User: What is the target, and where does the binder sit?

Expert: It is a helix-turn-helix transcriptional regulator from Spiroplasma, possibly just one domain. The binder, a nanobody, meets a mostly helical surface with nonpolar and charged patches. All structures and binding effects here are computed, not measured.

User: Here are the sequences, each numbered sequentially, without an antibody numbering scheme.

Target: MINIINREFENKDLQRKDFLVAFGRRMKQLRHQKGKKFSQEKLSEVSGLHRNYISDAERGTRNVSLVAIFKIIHGLDVTIAEFFAEGFE

Starting nanobody, the first baseline: QVQLQESGGGLVQPGGSLRLSCAASGSISNFLLVGWYRQVPGKERELVATIIKGSGTIFADSARGRFTISRGNAKNTVYLQMNNLKPEDTAVYYCWSFEGRGSGGDTWGQGTQVTVSS

Structure prediction before any mutation:
């Protein structure tokens, strides 16, 4: 799992862009599954990342760091395996 | 909030080695992320290495293969072993942690200067 993440981040341009879009889509999906009150601002609070970072990440327009990925996954209260399971392409 | 204090920085010749130590005021063994950033003047801090709770480690490309990160026997200590140092490794090195729960967040040490120069 972690080696796949590292590999995707070392791959540049097209593969990284596809990963960033898929990552943003999955984080938005999981955030919505936590309920209407679990906003981007709430995820910002629990992940320690600025809300603009969260917004950009969900849109796939920010080159998220590996540290940020783990902060987001932790903030969504899921395991790495759960995050990268269903719906991640 | 724990407090982090770095030590072990200094002047070293290219190809040399240094071991940085980070002492926390309390246990950091349960933190999600514990590691090291560095900063060259005029640039943003960049990750060097971090331990991920329950998982492995992350290294910056520039550090992979030359640096190792480890915990001390005490639950409040983290080390960065830096080998085959290059002039581009010159920076202020910060111990850093992210607890990942409660009121915890990013915590930074004061920094220790590493200078690699002939």
């Amino acid at each position: 799992m972690i080696n796949i993440i590292n590999r995707e981040f070392e791959n540049k341009d097209l593969q990284r862009k596809d990963f960033l879009v898929a990552f943003g889509r999955r984080m938005k999906q999981l955030r919505h599954q936590k309920g209407k009150k679990f906003s981007q601002e709430k995820l910002s609070e629990v992940s320690g990342l600025h809300r603009n970072y969260i917004s950009d990440a969900e849109r796939g327009t920010r080159n998220v760091s590996l540290v940020a990925i783990f902060k987001i996954i932790h903030g969504l209260d899921v395991t790495i395996a759960e995050f990268f399971a269903e719906g991640f392409e | 909030q724990v407090q982090l204090q770095e030590s072990g920085g200094g002047l070293v010749q290219p190809g040399g080695s240094l071991r940085l130590s980070c002492a926390a005021s309390g246990s950091i063994s349960n933190f999600l992320l514990v590691g090291w950033y560095r900063q060259v003047p005029g640039k943003e801090r960049e990750l060097v290495a971090t331990i991920i709770k329950g998982s492995g480690t992350i290294f910056a490309d520039s550090a992979r293969g030359r640096f190792t990160i480890s915990r001390g026997n005490a639950k409040n200590t983290v080390y960065l072993q830096m080998n085959n140092l290059k002039p581009e490794d010159t920076a202020v090195y910060y111990c850093w942690s992210f607890e990942g729960r409660g009121s915890g967040g990013d915590t930074w040490g004061q920094g220790t200067q590493v200078t690699v120069s002939s």

Replacements are always in the nanobody, and the residues they touch are the target's. What about Ile52 to Leu with Phe98 to Gln?

Expert: Ile52, in CDR2, rests on Ile2 and Phe70, and Phe98, in CDR3, on Ser47 and Lys71. Predicted binding is reduced, and no reliable pose emerges. Losing the ring may matter, but the two effects cannot be separated.

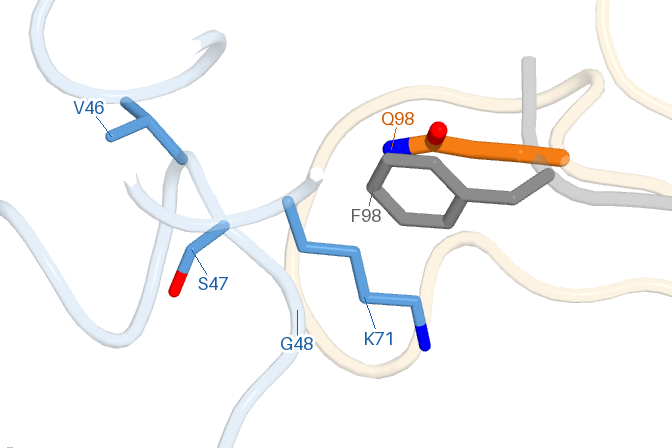
Phe98 to Gln overlaid on the baseline pose near target Ser47 and Lys71, with the old side chain gray, the new orange and target residues blue. Only one of the repeated predictions is pictured each time, with dashes for its possible hydrogen bonds; the description keeps to bonds found in a majority of the models.

User: And Gly100 to Tyr alone?

Expert: This CDR3 glycine hydrogen-bonds to His74 through its backbone. The replacement reduces predicted binding and leaves the placement uncertain. The loop may need glycine's flexibility or small size.

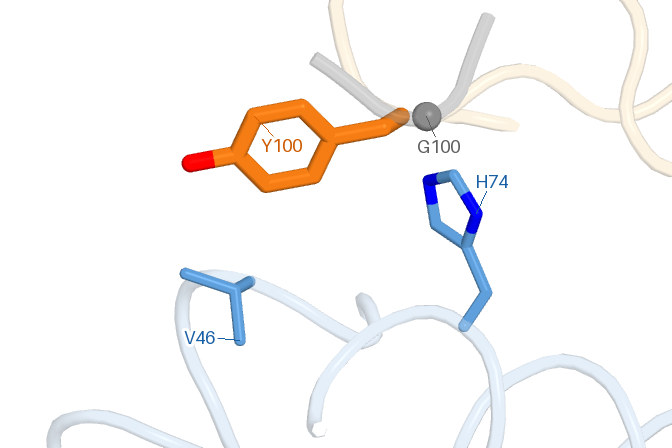
Gly100 to Tyr near target Val46 and His74.

User: Leu33 to Ile, Thr57 to Pro and Phe98 to Ala?

Expert: Leu33, in CDR1, lies against Lys71, Thr57 in CDR2 grazes Ile2, and Phe98 covers Ser47 and Lys71. Predicted binding is reduced, without a dependable pose. Alanine removes packing surface and proline restricts the backbone, so there are several suspects.

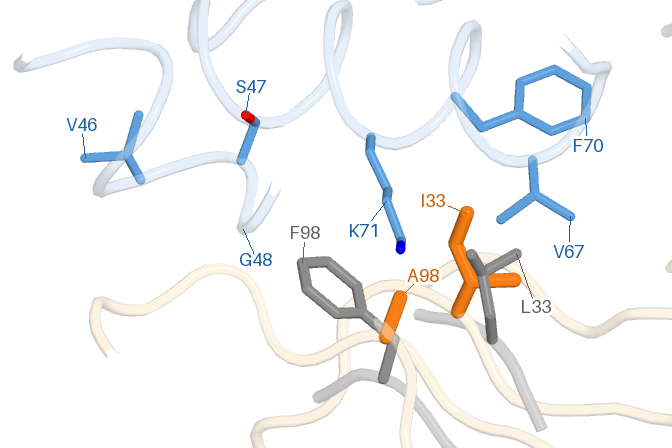
Phe98 to Ala and Leu33 to Ile near target Ser47, Phe70 and Lys71.

User: How do Ile58 to Leu, Phe98 to Tyr and Glu99 to Gln fare?

Expert: Ile58, in CDR2, touches Leu66 and Phe70, Phe98 touches Ser47 and Lys71, and Glu99 has no stable partner. Though the changes are conservative, predicted binding is reduced. With no settled pose, the cause is unclear.

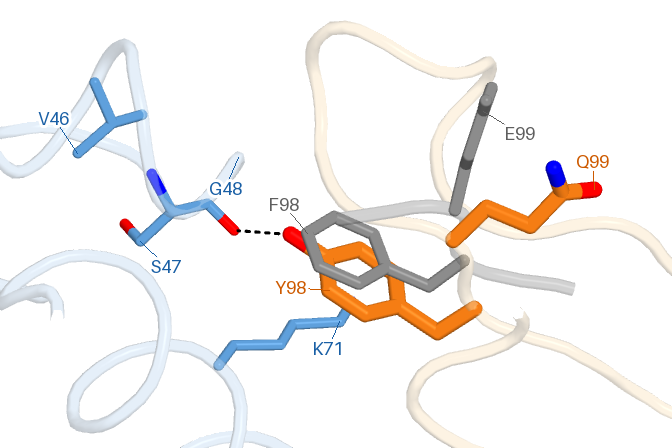
Phe98 to Tyr and Glu99 to Gln near target Ser47 and Lys71.

User: What if Phe98 to Tyr comes with Ser55 to Arg?

Expert: Phe98 sits on Ser47 and Lys71, while Ser55, in CDR2, only brushes Ile80. This variant has reduced predicted binding and no clear placement. Tyrosine's hydroxyl may fit poorly, or arginine's charge may clash with a nonpolar neighborhood.

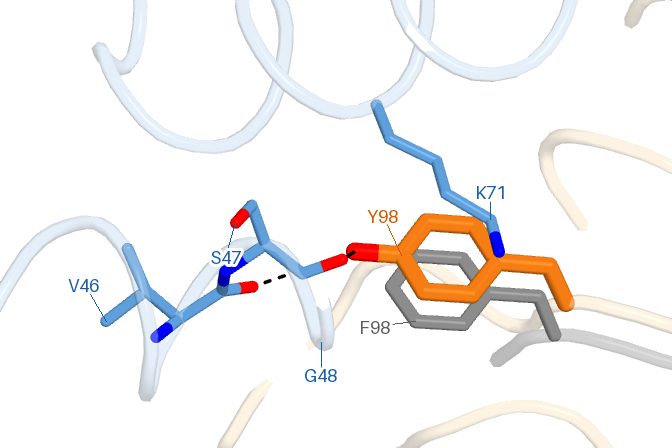
Phe98 to Tyr near target Ser47 and Lys71.

User: Leu33 to Gln, Ile52 to Thr and Thr57 to Val?

Expert: Leu33 contacts Lys71, Ile52 contacts Ile2 and Phe70, and Thr57 skims Ile2. Predicted binding is reduced, and the complex is uncertain. Making two packing residues polar plausibly costs hydrophobic contact.

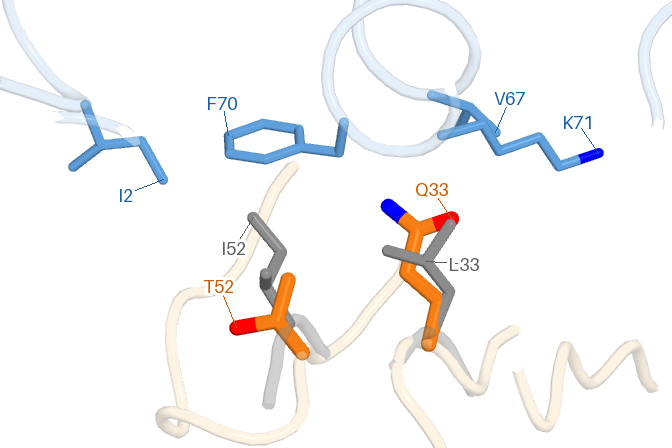
Leu33 to Gln and Ile52 to Thr overlaid on the baseline pose near target Ile2, Phe70 and Lys71.

User: What about Phe31 to Ser with Leu33 to Ile?

Expert: In CDR1, Phe31 has no lasting contact and Leu33 leans on Lys71. The pair reduces predicted binding, giving no trustworthy pose. Isoleucine's branching might fit badly, or Phe31 might support the loop.

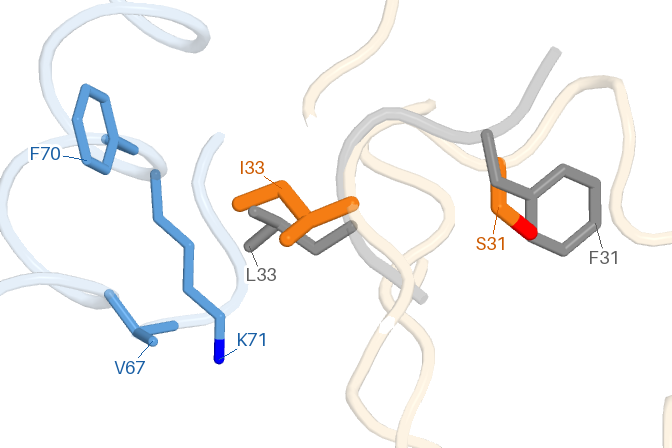
Leu33 to Ile and Phe31 to Ser near target Val67, Phe70 and Lys71.

User: Thr57 to Asn, Gly100 to Asn and Arg101 to Phe?

Expert: Thr57 grazes Ile2, Gly100's backbone bonds to His74, and Arg101 in CDR3 just reaches His74. Predicted binding is reduced, with the pose unresolved. That fits a need for glycine at 100, though the other replacements could contribute.

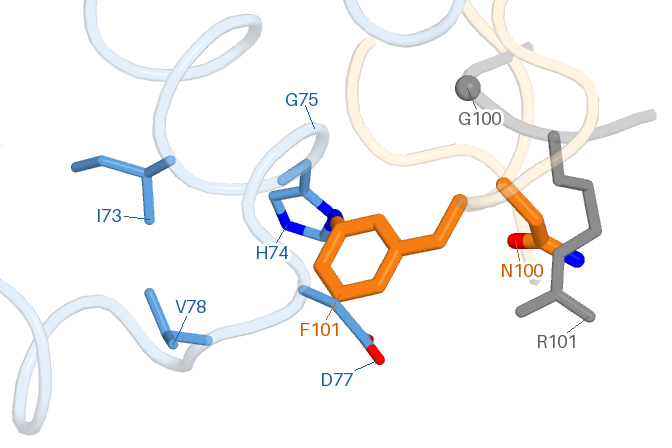
Gly100 to Asn and Arg101 to Phe near target His74 and Asp77.

User: Ser55 to Asp, Phe98 to Ser and Arg101 to Gly?

Expert: Ser55 and Arg101 lightly touch Ile80 and His74 respectively, and Phe98 lies on Ser47 and Lys71. Here predicted binding is reduced, and no convincing arrangement appears. Serine probably cannot replace the ring's surface, but it is not isolated.

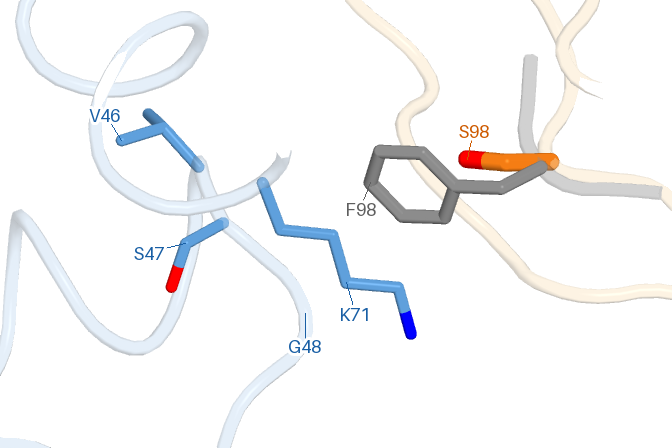
Phe98 to Ser overlaid on the baseline pose near target Ser47 and Lys71.

User: And Leu32 to Tyr with Arg101 to Lys?

Expert: Leu32, in CDR1, rests on His74, which Arg101 grazes. Predicted binding is greatly improved, and this becomes the baseline. Tyr32 packs against both Phe70 and His74 and hydrogen-bonds to Phe70's backbone, while Lys101 has no stable contact. The ring bridging two target rings is the likelier cause, though neither replacement appears alone.

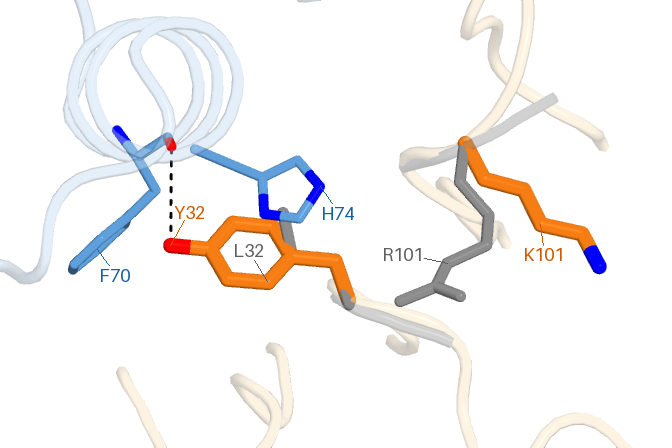
Leu32 to Tyr and Arg101 to Lys near target Phe70 and His74.

User: What does Ile58 to Val do?

Expert: In this baseline Ile58 touches Phe70. Predicted binding is essentially unchanged, so isoleucine stays. Val58 meets Ile2 and Phe70, and the nanobody's Leu33 gains contact with Phe70. Isoleucine's extra carbon seems dispensable.

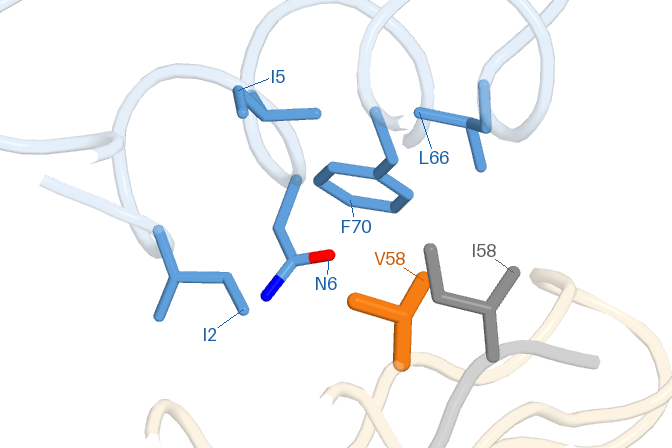
Ile58 to Val near target Ile2, Leu66 and Phe70.

User: Asp106 to Tyr?

Expert: Asp106, in CDR3, forms a salt bridge with Lys71. Predicted binding is sharply reduced, and the pose becomes unreliable. This single replacement suggests that the charge pair matters, although tyrosine's bulk could also interfere.

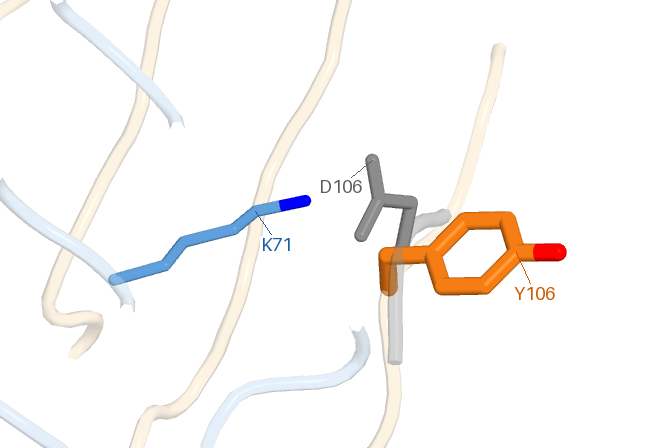
Asp106 to Tyr overlaid on the baseline pose near target Lys71.

User: Ile58 to Leu, Phe98 to His and Asp106 to Glu?

Expert: Ile58 meets Phe70, Phe98 meets Ser47 and Lys71, and Asp106 pairs with Lys71. Predicted binding is greatly reduced, with no credible placement. Keeping the negative charge is not enough here: glutamate's length, histidine's polarity or leucine's shape could be responsible.

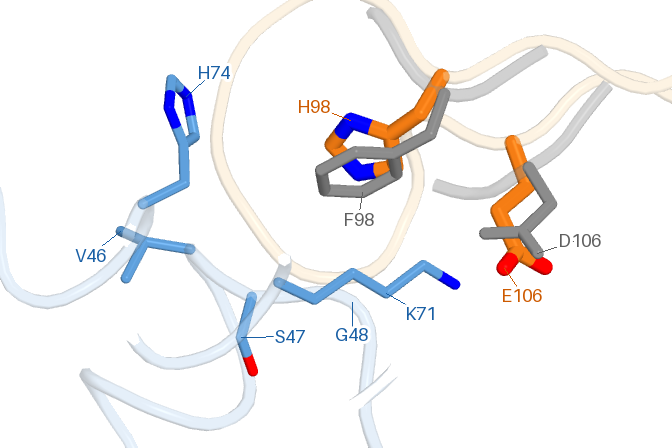
Phe98 to His and Asp106 to Glu overlaid on the baseline pose near target Ser47 and Lys71.

User: How about Phe98 to Trp?

Expert: Phe98 packs against Ser47 and Lys71. Predicted binding is improved, and tryptophan joins the baseline. It keeps both contacts and adds His74, so its broader ring probably covers the patch better. The nanobody's Tyr32 loses its hydrogen bond to Phe70, suggesting that bond is not essential.

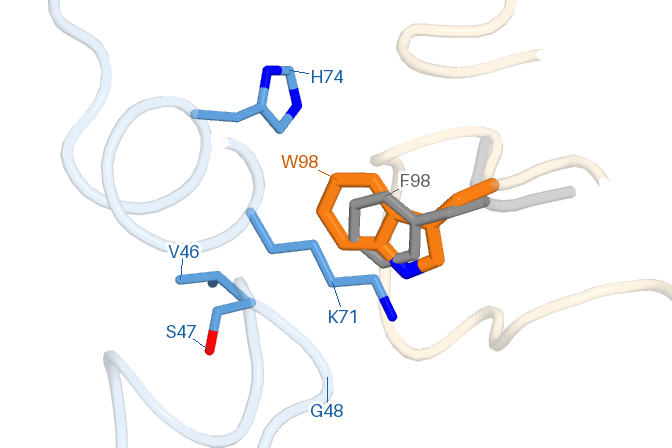
Phe98 to Trp near target Ser47, Lys71 and His74.

User: Ile52 to Val, Ser55 to Phe and Gly104 to Pro?

Expert: Ile52 now touches Phe70, Ser55 skims Ile2 and Ile80, and Gly104 in CDR3 has no regular partner. The variant shows improved predicted binding and becomes the baseline. Val52 keeps Phe70, Phe55 packs against Met1, Ile2 and Ile80, and Pro104 makes no steady contact. The nanobody's Lys101 now lies against Val46 and His74, and its backbone takes over Gly100's hydrogen bond to His74. Both the added hydrophobic cover and the shift in CDR3 may help.

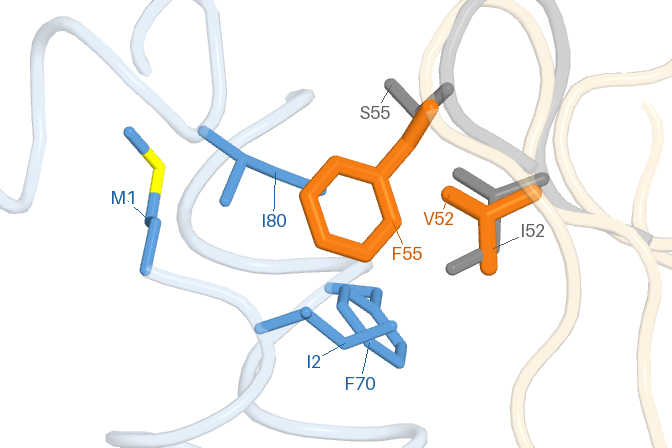
Ser55 to Phe and Ile52 to Val near target Met1, Ile2, Phe70 and Ile80.

User: Tyr32 to Asn with Ile58 to Leu?

Expert: Tyr32 spans Phe70 and His74, and Ile58 contacts Ile2 and Phe70. Predicted binding is strongly reduced, leaving no definite pose. Losing the ring is a plausible cause, but leucine at 58 also recurs in variants that fare poorly.

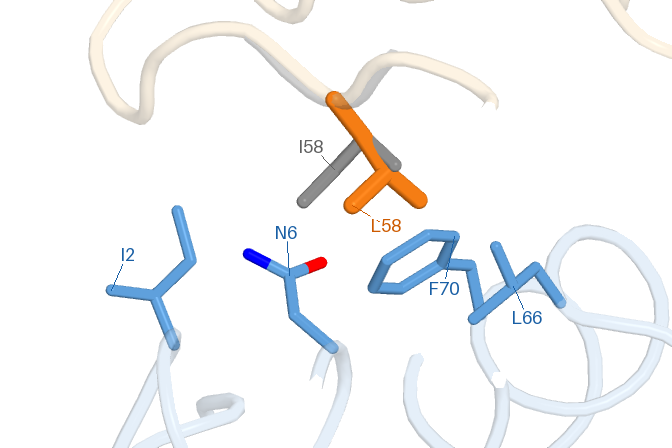
Ile58 to Leu overlaid on the baseline pose near target Ile2, Leu66 and Phe70.

User: Leu33 to Asn with Phe55 to Met?

Expert: Leu33 now rests on Phe70, and Phe55 on Met1, Ile2 and Ile80. Together they greatly reduce predicted binding, and the placement is doubtful. Asparagine puts a polar group beside a hydrophobic ring, and flexible methionine may fill its patch less well.

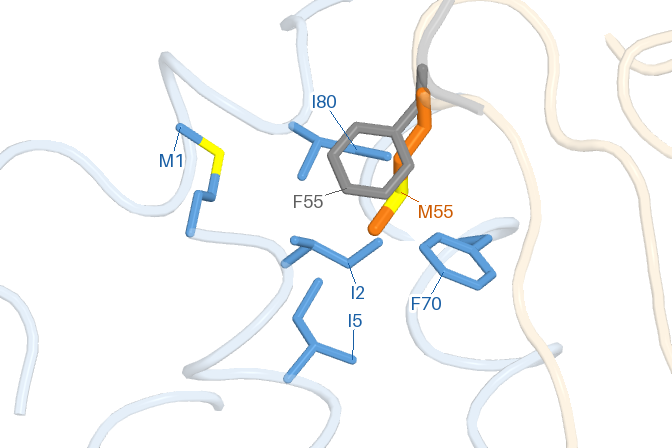
Phe55 to Met overlaid on the baseline pose near target Met1, Ile2 and Ile80.

User: Phe31 to Leu, Gly54 to Asp and Ile58 to Val?

Expert: Phe31 and CDR2's Gly54 lack stable contacts, while Ile58 touches Ile2 and Phe70. Predicted binding is about unchanged, so the baseline stands. Leu31 and Asp54 remain unengaged, and Val58 meets Leu66 and Phe70. Valine again appears sufficient.

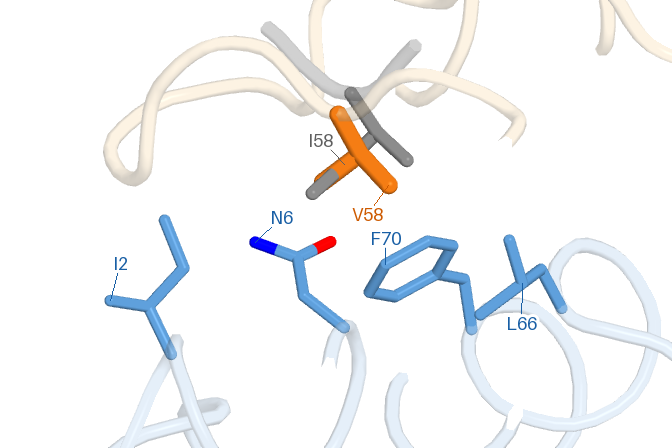
Ile58 to Val near target Ile2, Leu66 and Phe70.

User: Phe55 to Met, Trp98 to Tyr and Asp106 to Gln?

Expert: Phe55 covers Met1, Ile2 and Ile80, Trp98 covers Ser47, Lys71 and His74, and Asp106 pairs with Lys71. Predicted binding is heavily reduced, with no secure pose. Losing the charge, the packing surface or both could explain it.

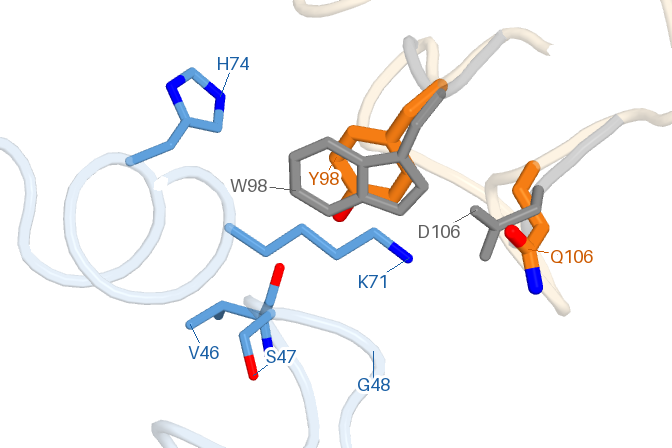
Trp98 to Tyr and Asp106 to Gln overlaid on the baseline pose near target Ser47, Lys71 and His74.

User: Which design is best overall?

Expert: The one carrying Leu32 to Tyr, Ile52 to Val, Ser55 to Phe, Phe98 to Trp, Arg101 to Lys and Gly104 to Pro. Its predicted binding is greatly improved over the start, and its interface is modelled with confidence.

Final nanobody: QVQLQESGGGLVQPGGSLRLSCAASGSISNFYLVGWYRQVPGKERELVATIVKGFGTIFADSARGRFTISRGNAKNTVYLQMNNLKPEDTAVYYCWSWEGKGSPGDTWGQGTQVTVSS

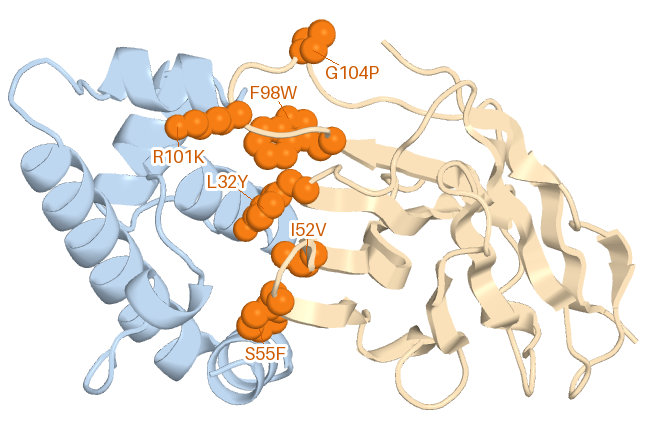
The final complex, with the target pale blue, the nanobody pale orange and side chains differing from the start as orange spheres.

User: So what does this target want from a binder?

Expert: The predictions favor hydrophobic cover around the target's Phe70, supplied by the nanobody's Tyr32, Leu33, Val52 and Ile58, with valine also tolerated at 58. They favor aromatic rings at nanobody positions 32, 55 and 98: tyrosine across the target's Phe70 and His74, phenylalanine on Met1, Ile2 and Ile80, and tryptophan over Ser47, Lys71 and His74. Of those three gains, only tryptophan's is isolated.

They also favor keeping the nanobody's Asp106 opposite Lys71. In the final model its Lys101 pairs with Asp77 and its Arg64 with Glu10, while its Leu47 and Trp96 rest on Val67, though these contacts are not individually tested.

The predictions argue against tyrosine at nanobody positions 100 and 106. Less certainly, since the replacements come in groups, they disfavor removing glycine at 100 or aspartate at 106 at all, leucine at 58, and small or polar side chains at 32, 33 and 98.